A tyrosine on a strand, with a leucine nearby, offered a greasy foothold on our target, a peptidoglycan binding-like domain-containing protein from Streptomyces. A helical methionine and a loop valine offered others. The structures and binding effects here were all computed, and none was measured in a laboratory.

The target sequence: MNTYKRFRRTAMATVLAGGAVLGGFTATGAAHASEDTGVVDGSGNTHDDWGDEGTLKKGDEGSTVALWQTVLMADGAYWKDSEGTLQQFTEDDISGEYDSRTASATKYWQMGKGLDQTGKANPDCFSYADDNLGTVNKKGKIVYEGAVDDVTFKRKTVAGYDEQVYYVDYDDSYVPATY

The starting binder, built around two helices: QISKSSEEELESLMMILDELLKILKKVIKELKEAKDDDDEDEIEKLEILIEIIQIMRKKVLEEIIKVQ

Here is the predicted structure of the unmutated complex.
């Protein structure tokens, strides 16, 4: 319940920031996120879209955390629980909150890819993962072709952004992937 | 700081893990097709196969952890 409420509030803040750009002065918010735009974005070939993404780490929350958790689930990442047992990251683990489970799953995801095992979803992680993105169709739909499951994102033009914004399906709606 | 012999073992384990993932993705695709066809016997066989592949993946991952 509280994870859903935090995700909803983060998604609502993103929607309000987008709406505030249209109806209010939200350049202040955009200025604070100007170097990485505050969203997962891209244009053209999808395999380069996530190269400039920021780092997610334990304690972070929001829809971009949910996007990364969706990648972990689609790739069948394992995480190690407090008893040392490997557990598979599942749809139920997509919380929008970068918890110890997400950090552990990221670490073993990195291990399986031969990346530095930091437990943080850094630009190298995103740049590796974007190679699994398909093409964007006319409705903005894009498939992430994960190791165990294919999942759908959207990439859409949004007013106020120079590149298209990625959307993640979280709690039965597509929301912009915000930091 | 791993030795050269450990680096060669790690590389071999990573290759095995990659092959298991390729097989797993193919079997999962077949499971989705079996579910679309409502083929319960095929679903059961593929779910068992997936479970076996996942056990192998866990064992390989545990060996990678030990080598590091």
């Amino acid at each position: 319940m509280n994870t859903y409420k935090r995700f909803r509030r983060t998604a609502m803040a993103t929607v309000l920031a987008g709406g505030a750009v249209l109806g209010g002065f939200t350049a202040t918010g955009a200025a604070h996120a100007s170097e990485d735009t505050g969203v997962v974005d891209g244009s053209g070939n999808t395999h380069d879209d996530w190269g400039d993404e920021g780092t997610l780490k334990k304690g972070d929350e929001g829809s971009t955390v949910a996007l990364w958790q969706t990648v972990l689930m689609a790739d069948g990442a394992y995480w190690k629980d407090s008893e040392g047992t490997l557990q598979q990251f599942t749809e139920d683990d997509i919380s929008g909150e970068y918890d110890s489970r997400t950090a552990s799953a990221t670490k073993y995801w990195q291990m399986g890819k031969g990346l530095d095992q930091t437990g943080k979803a850094n630009p190298d992680c995103f740049s590796y993962a974007d190679d699994n993105l398909g093409t964007v169709n006319k409705k903005g739909k894009i498939v992430y072709e994960g190791a165990v499951d294919d999942v759908t994102f959207k990439r859409k033009t949004v007013a106020g952004y120079d590149e298209q914004v990625y959307y993640v399906d979280y709690d039965d709606s597509y929301v912009p992937a915000t930091y | 700081q791993i030795s050269k012999s450990s680096e060669e073992e790690l590389e071999s384990l990573m290759m095995i893990l990659d092959e298991l993932l390729k097989i797993l993705k193919k079997v999962i695709k077949e499971l989705k097709e079996a579910k679309d066809d409502d083929d319960e016997d095929e679903i059961e066989k593929l779910e068992i196969l997936i479970e076996i592949i996942q056990i192998m993946r866990k064992k390989v991952l545990e060996e990678i952890i030990k080598v590091q």

The binder's first helix lay against the target's Met111, Gly112 and the loop around Val148, and its second against Tyr78, Leu86, Tyr108 and Met111. Residues numbered up to 68 here are the binder's, and higher numbers are the target's. Each design was made from the best so far, the template, and its mutations were kept only if it came out ahead.

We began with Lys25 to Met and Leu61 to Ile. The lysine had hydrogen-bonded to Glu145's backbone, and the leucine had touched Tyr78, Leu86, Tyr108 and Met111. Carrying these mutations, the binder was predicted to be weaker than the template. No reliable pose emerged; losing the amine or branching nearer the backbone may have hurt.

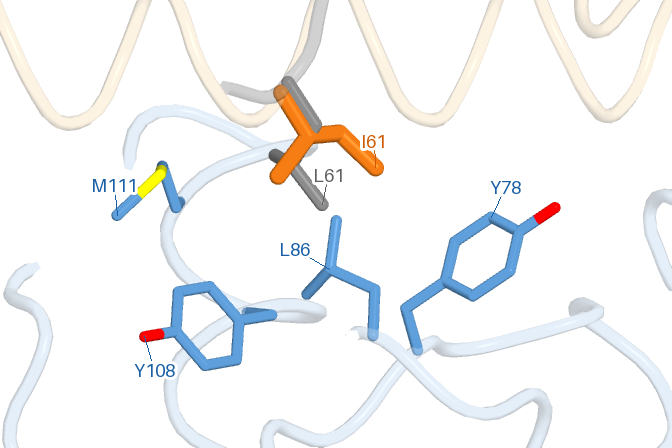
Leu61 to Ile, with the old side chain gray, the new one orange, and the target's Tyr78, Leu86, Tyr108 and Met111 blue. The close-ups each come from a single predicted structure, whose polar contacts are dashed; some don't hold up in repeat predictions, and the text doesn't count them.

Next came Met14 to Glu and Ile28 to Asp, replacing contacts with Met111 and Gly112, and with Val148, respectively. Swapped into the template, the pair badly impaired modelled binding. The binder's placement became uncertain, perhaps because carboxylates suit these greasy contacts poorly.

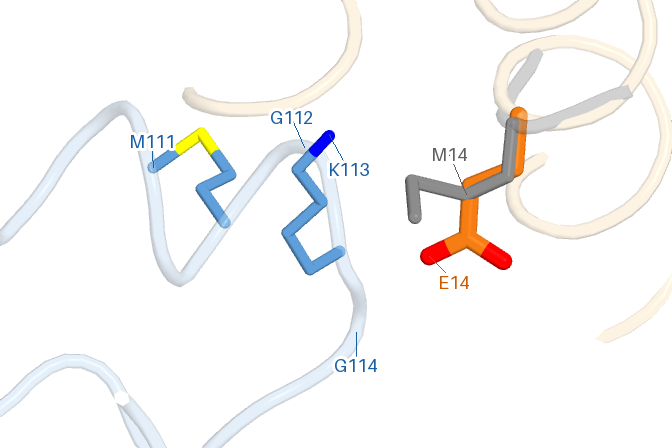
Met14 to Glu, beside the target's Met111 and Gly112.

Lys25 to Arg and Ile65 to Phe enlarged the partner of Glu145 and a residue resting on Tyr108 and Met111. Predicted binding afterwards was reduced. Without a dependable pose, crowding was only a guess.

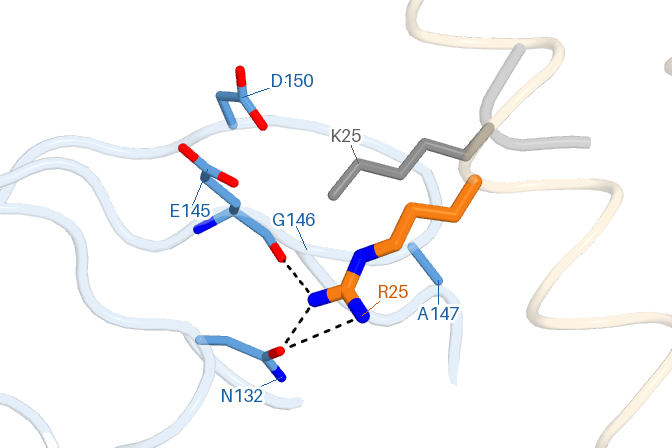
Lys25 to Arg, near the target's Glu145, Ala147 and Asp150.

Leu21 to Gln changed a residue that grazed Ala147, and Val27 to Ala one with no steady contact. With both, the binder was probably stronger, and it became the template. Gln21 met Val148, while Lys25 gained Val148 and a salt bridge to Asp150, suggesting a better fit along this loop.

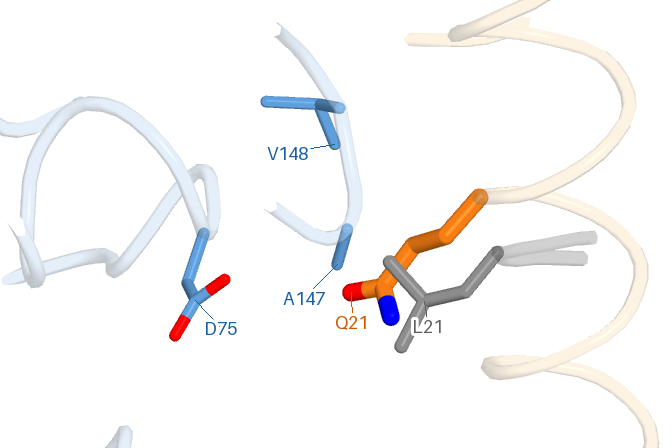
Leu21 to Gln, by the target's Ala147 and Val148.

Ile28 to Trp altered a Val148 contact, while Arg57 to Val removed a side chain that lay on Tyr78 and bonded to Gly76's backbone. The pair sharply impaired computed binding. No clear pose remained; tryptophan may have been too bulky, or valine too short.

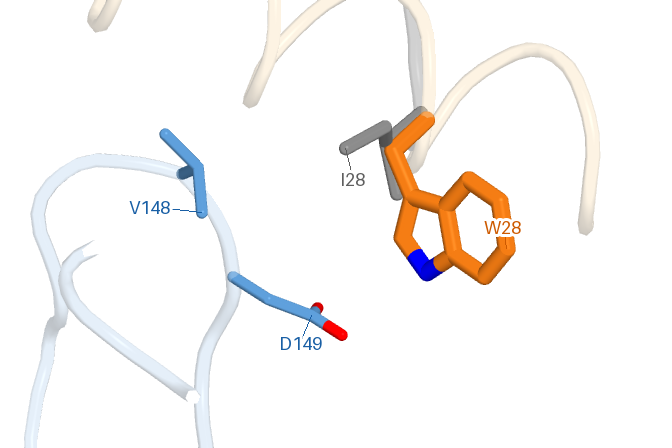
Ile28 to Trp, near the target's Val148 and Asp149.

Leu61 to Ile returned, now with Gln68 to Arg. The leucine had spanned Tyr78, Leu86 and Met111, and the glutamine had touched Met111 and hydrogen-bonded to Gln117. Expected binding fell. Ile61 reached only Tyr78 and Arg68 held nothing steadily, so thinner contact was the likely cost.

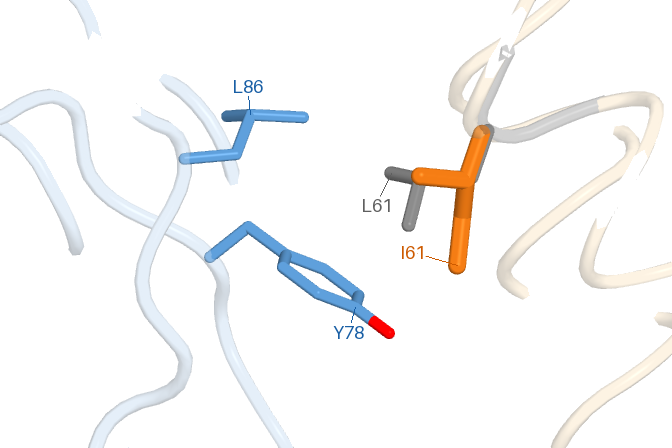
Leu61 to Ile, with the target's Tyr78 and Leu86.

Then came Met14 to Arg and Gln21 to Asn, at residues touching Gly112 and Val148 respectively. Carrying them, the binder was predicted to be far stronger, and it became the template. Arg14 hydrogen-bonded to Met111's backbone and lay over Gly112 and Gly114, while Asn21 touched Ala147 and Val148. Glycines leave backbone accessible, which plausibly suited a long hydrogen-bond donor, though either mutation could have contributed.

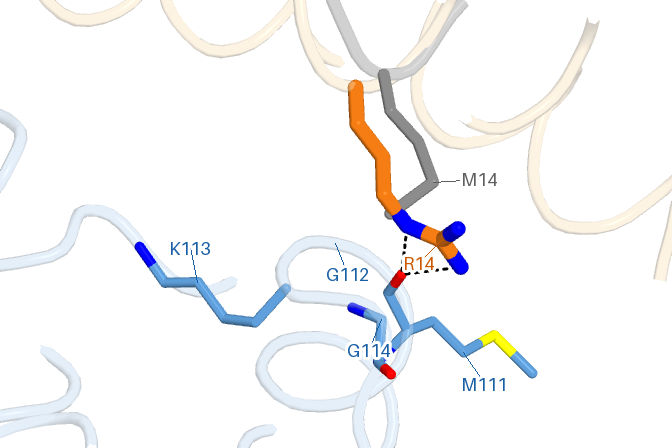
Met14 to Arg, along the target's Met111 through Gly114.

Gln54 to Arg changed a hydrogen-bond partner of Tyr78 and Gln88, and Ile64 to Met a neighbor of Met111. These did not appreciably alter modelled binding, so the template stayed. Arg54 still bonded to both partners and Met64 still met Met111, apparently a fair exchange.

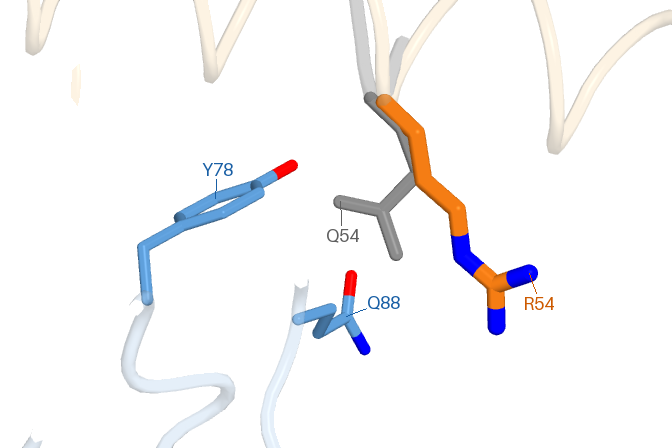
Gln54 to Arg, beside the target's Tyr78 and Gln88.

Leu24 to Tyr and Lys25 to Val replaced two contacts with Val148; the lysine had also held Gly146's backbone and Asp150. Predicted binding dropped steeply. The pose was unresolved, but valine could supply neither polar interaction, and tyrosine may have crowded the loop.

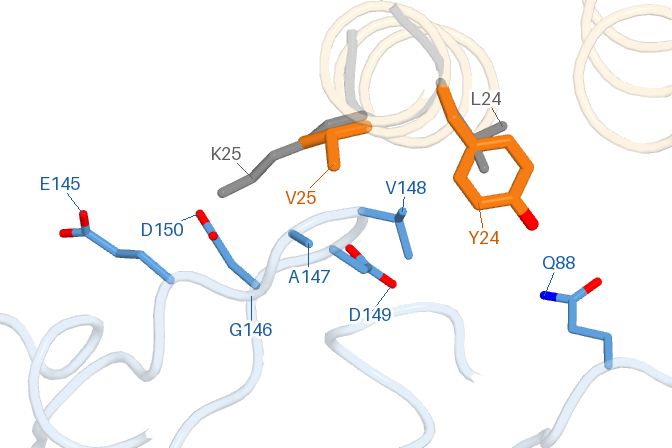
Leu24 to Tyr and Lys25 to Val, facing the target's Glu145 through Asp150.

Ile28 to Arg and Ile65 to Tyr changed partners of Val148 and Tyr108 respectively. The resulting binder was probably weaker. Arg28 formed a salt bridge with Asp149, but Lys32 lost its own, and Tyr65 shifted to Met111. Seemingly, packing was surrendered without adding a charge pair.

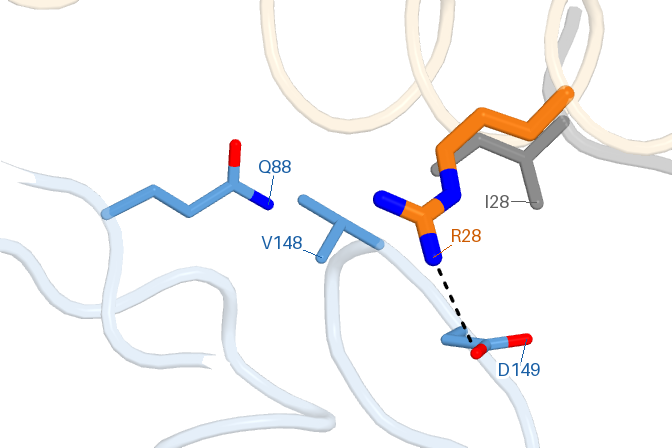
Ile28 to Arg, near the target's Val148 and Asp149.

Leu61 to Phe and Ile65 to Phe put rings where the binder had touched Tyr78 and Leu86, and Tyr108. This greatly impaired computed binding. Both rings reached more target residues, yet Arg14 left Gly112 and Gly114. Extra bulk on one helix may have unseated the other.

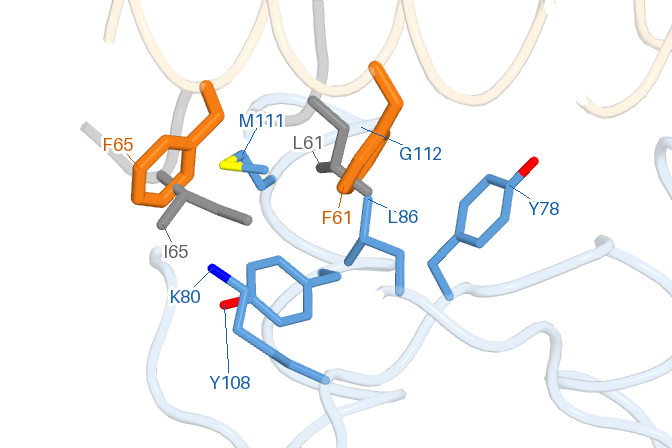
Leu61 to Phe and Ile65 to Phe, among the target's Tyr78, Leu86, Tyr108 and Met111.

Leu17 to Val shortened a residue brushing Gly112, and Gln54 to Ala trimmed the partner of Tyr78 and Gln88. Expected binding was reduced. Val17 made no lasting contact, Ala54 only skimmed Gln88, and Arg14 lost its hold, so missing hydrogen bonds probably mattered.

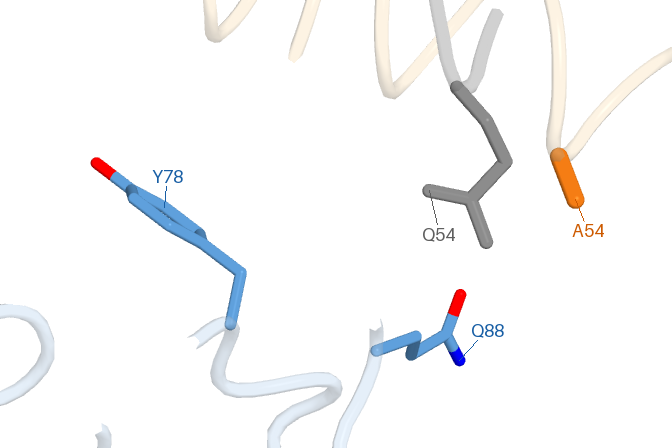
Gln54 to Ala, by the target's Tyr78 and Gln88.

Lys22 to Asn changed a faint Ala147 contact, and Arg57 to Asn a residue that lay on Tyr78 and bonded to it and Gly76. The binder was predicted to be much weaker. Asn22 sat free, and Asn57 still touched Tyr78, but positions 54 and 57 lost their bonds to it. A small polar side chain perhaps covered the ring too poorly to compensate.

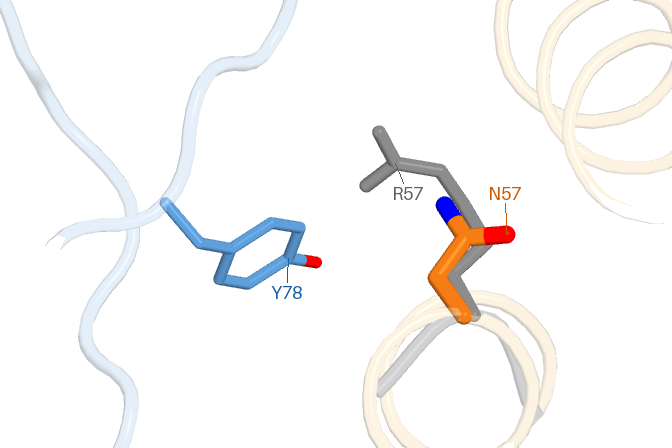
Arg57 to Asn, against the target's Tyr78.

Leu24 to Val and Leu61 to Arg replaced leucines resting on Val148, and on Tyr78 and Leu86. Together they severely impaired modelled binding. No trustworthy pose appeared; a charge in that greasy patch was one likely penalty.

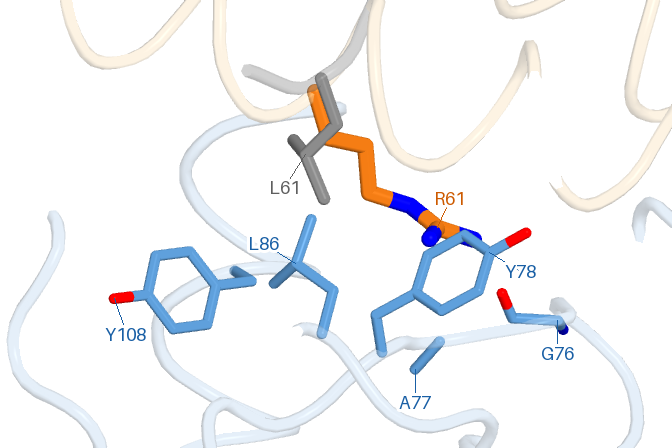
Leu61 to Arg, amid the target's Tyr78, Leu86 and Tyr108.

Leu17 to Phe enlarged the residue brushing Gly112. Alongside it, Lys58 to Ile replaced one touching Tyr78 and Leu86 and bonding to the latter's backbone. Predicted binding declined. Phe17 settled on Gly112 and Ile58 kept the packing without the bond, while Asn21 left Val148 and Lys25 left Asp149, possibly because the first helix was nudged.

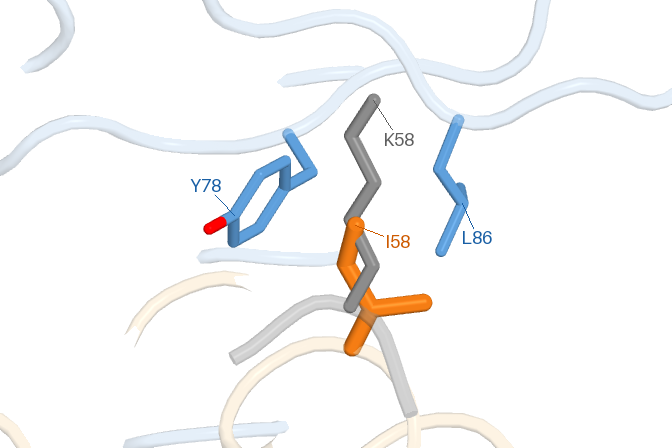
Lys58 to Ile, with the target's Tyr78 and Leu86.

Asn21 to Gln and Ile65 to Leu were conservative mutations at contacts with Ala147 and Val148, and with Tyr108. The binder was probably far weaker. Gln21 kept both partners, but Leu65 moved to Met111, Ile28 left Val148, and Leu61 and Glu62 left Leu86. Small shape differences apparently spread across the interface.

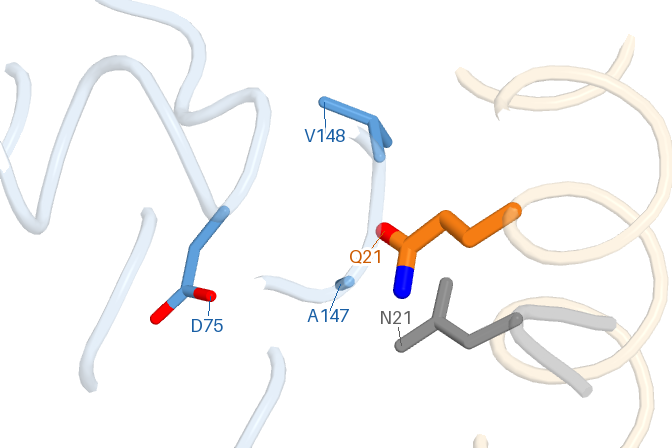
Asn21 to Gln, near the target's Ala147 and Val148.

Asn21 to Lys and Ile65 to Tyr revisited those same contacts. They strongly impaired computed binding. With no convincing pose, excess size at either position was just a possibility.

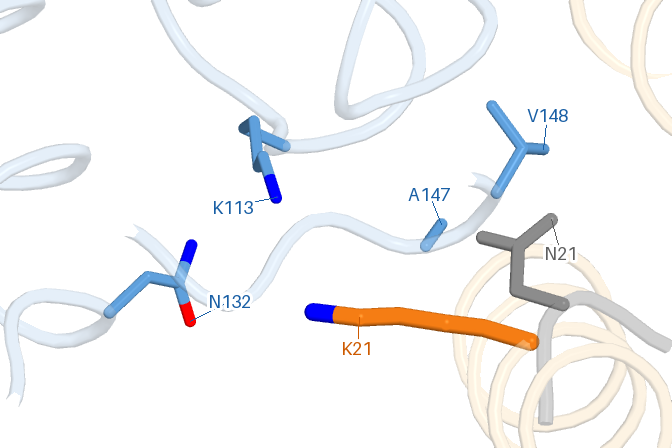
Asn21 to Lys, beside the target's Ala147 and Val148.

Arg57 to Ile and Lys58 to Val replaced two residues that lay on Tyr78 and, between them, hydrogen-bonded to Gly76, Tyr78 and Leu86. Predicted binding improved, giving a new template. Those bonds vanished, but Ile57 covered Tyr78, Val58 touched Tyr78 and Leu86, and Leu61 regained Met111. Compact greasy packing may have repaid the loss, although similar mutations had fared poorly with other partners.

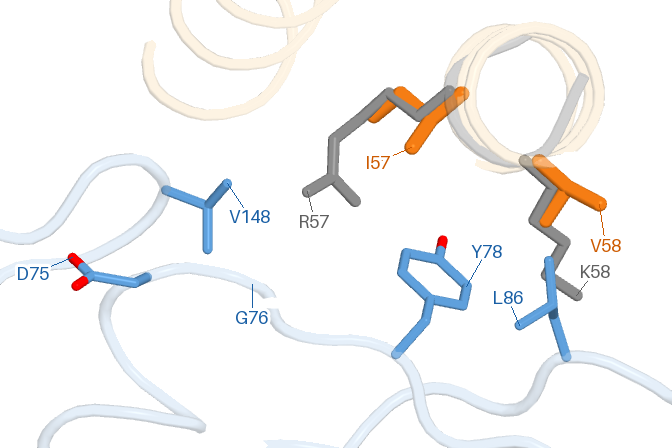
Arg57 to Ile and Lys58 to Val, around the target's Tyr78 and Leu86.

That design was the overall best, carrying Arg14, Asn21, Ala27, Ile57 and Val58, with a confidently modelled interface and far stronger predicted binding than the start.

Its sequence: QISKSSEEELESLRMILDELNKILKKAIKELKEAKDDDDEDEIEKLEILIEIIQIMIVKVLEEIIKVQ

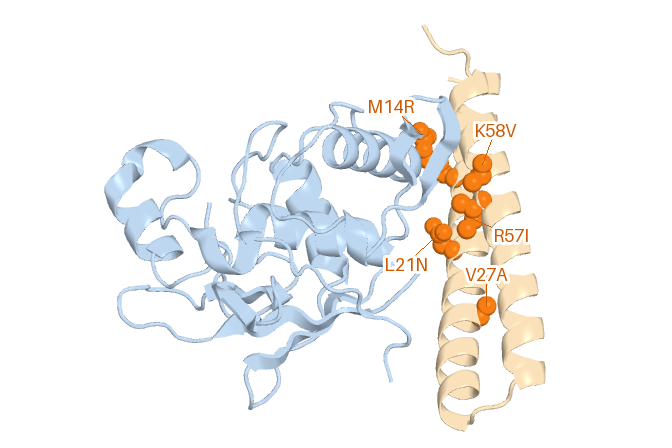
The final complex, with the target pale blue, the binder pale orange, and side chains differing from the start as orange spheres.

So what did this target want? Since mutations came in pairs, preferences at single positions remained inferences. On the first helix, the predictions favored arginine at 14 for the backbone around Met111, a small amide at 21, and Leu24 and Ile28 against Val148, with Lys25 and Lys32 meeting Asp150 and Asp149. On the second, they favored aliphatic side chains: Ile57 and Val58 together with Leu61 over Tyr78 and Leu86, isoleucine or methionine at 64 on Met111, and Ile65 on Tyr108 and Met111, followed by Gln68 bonding to Gln117. They argued against aromatic rings at 24, 28, 61 and 65, charges at 28 and 61, an acid at 14, and replacing Lys25. Even exchanging leucine and isoleucine at 61 or 65 accompanied weaker predicted binding.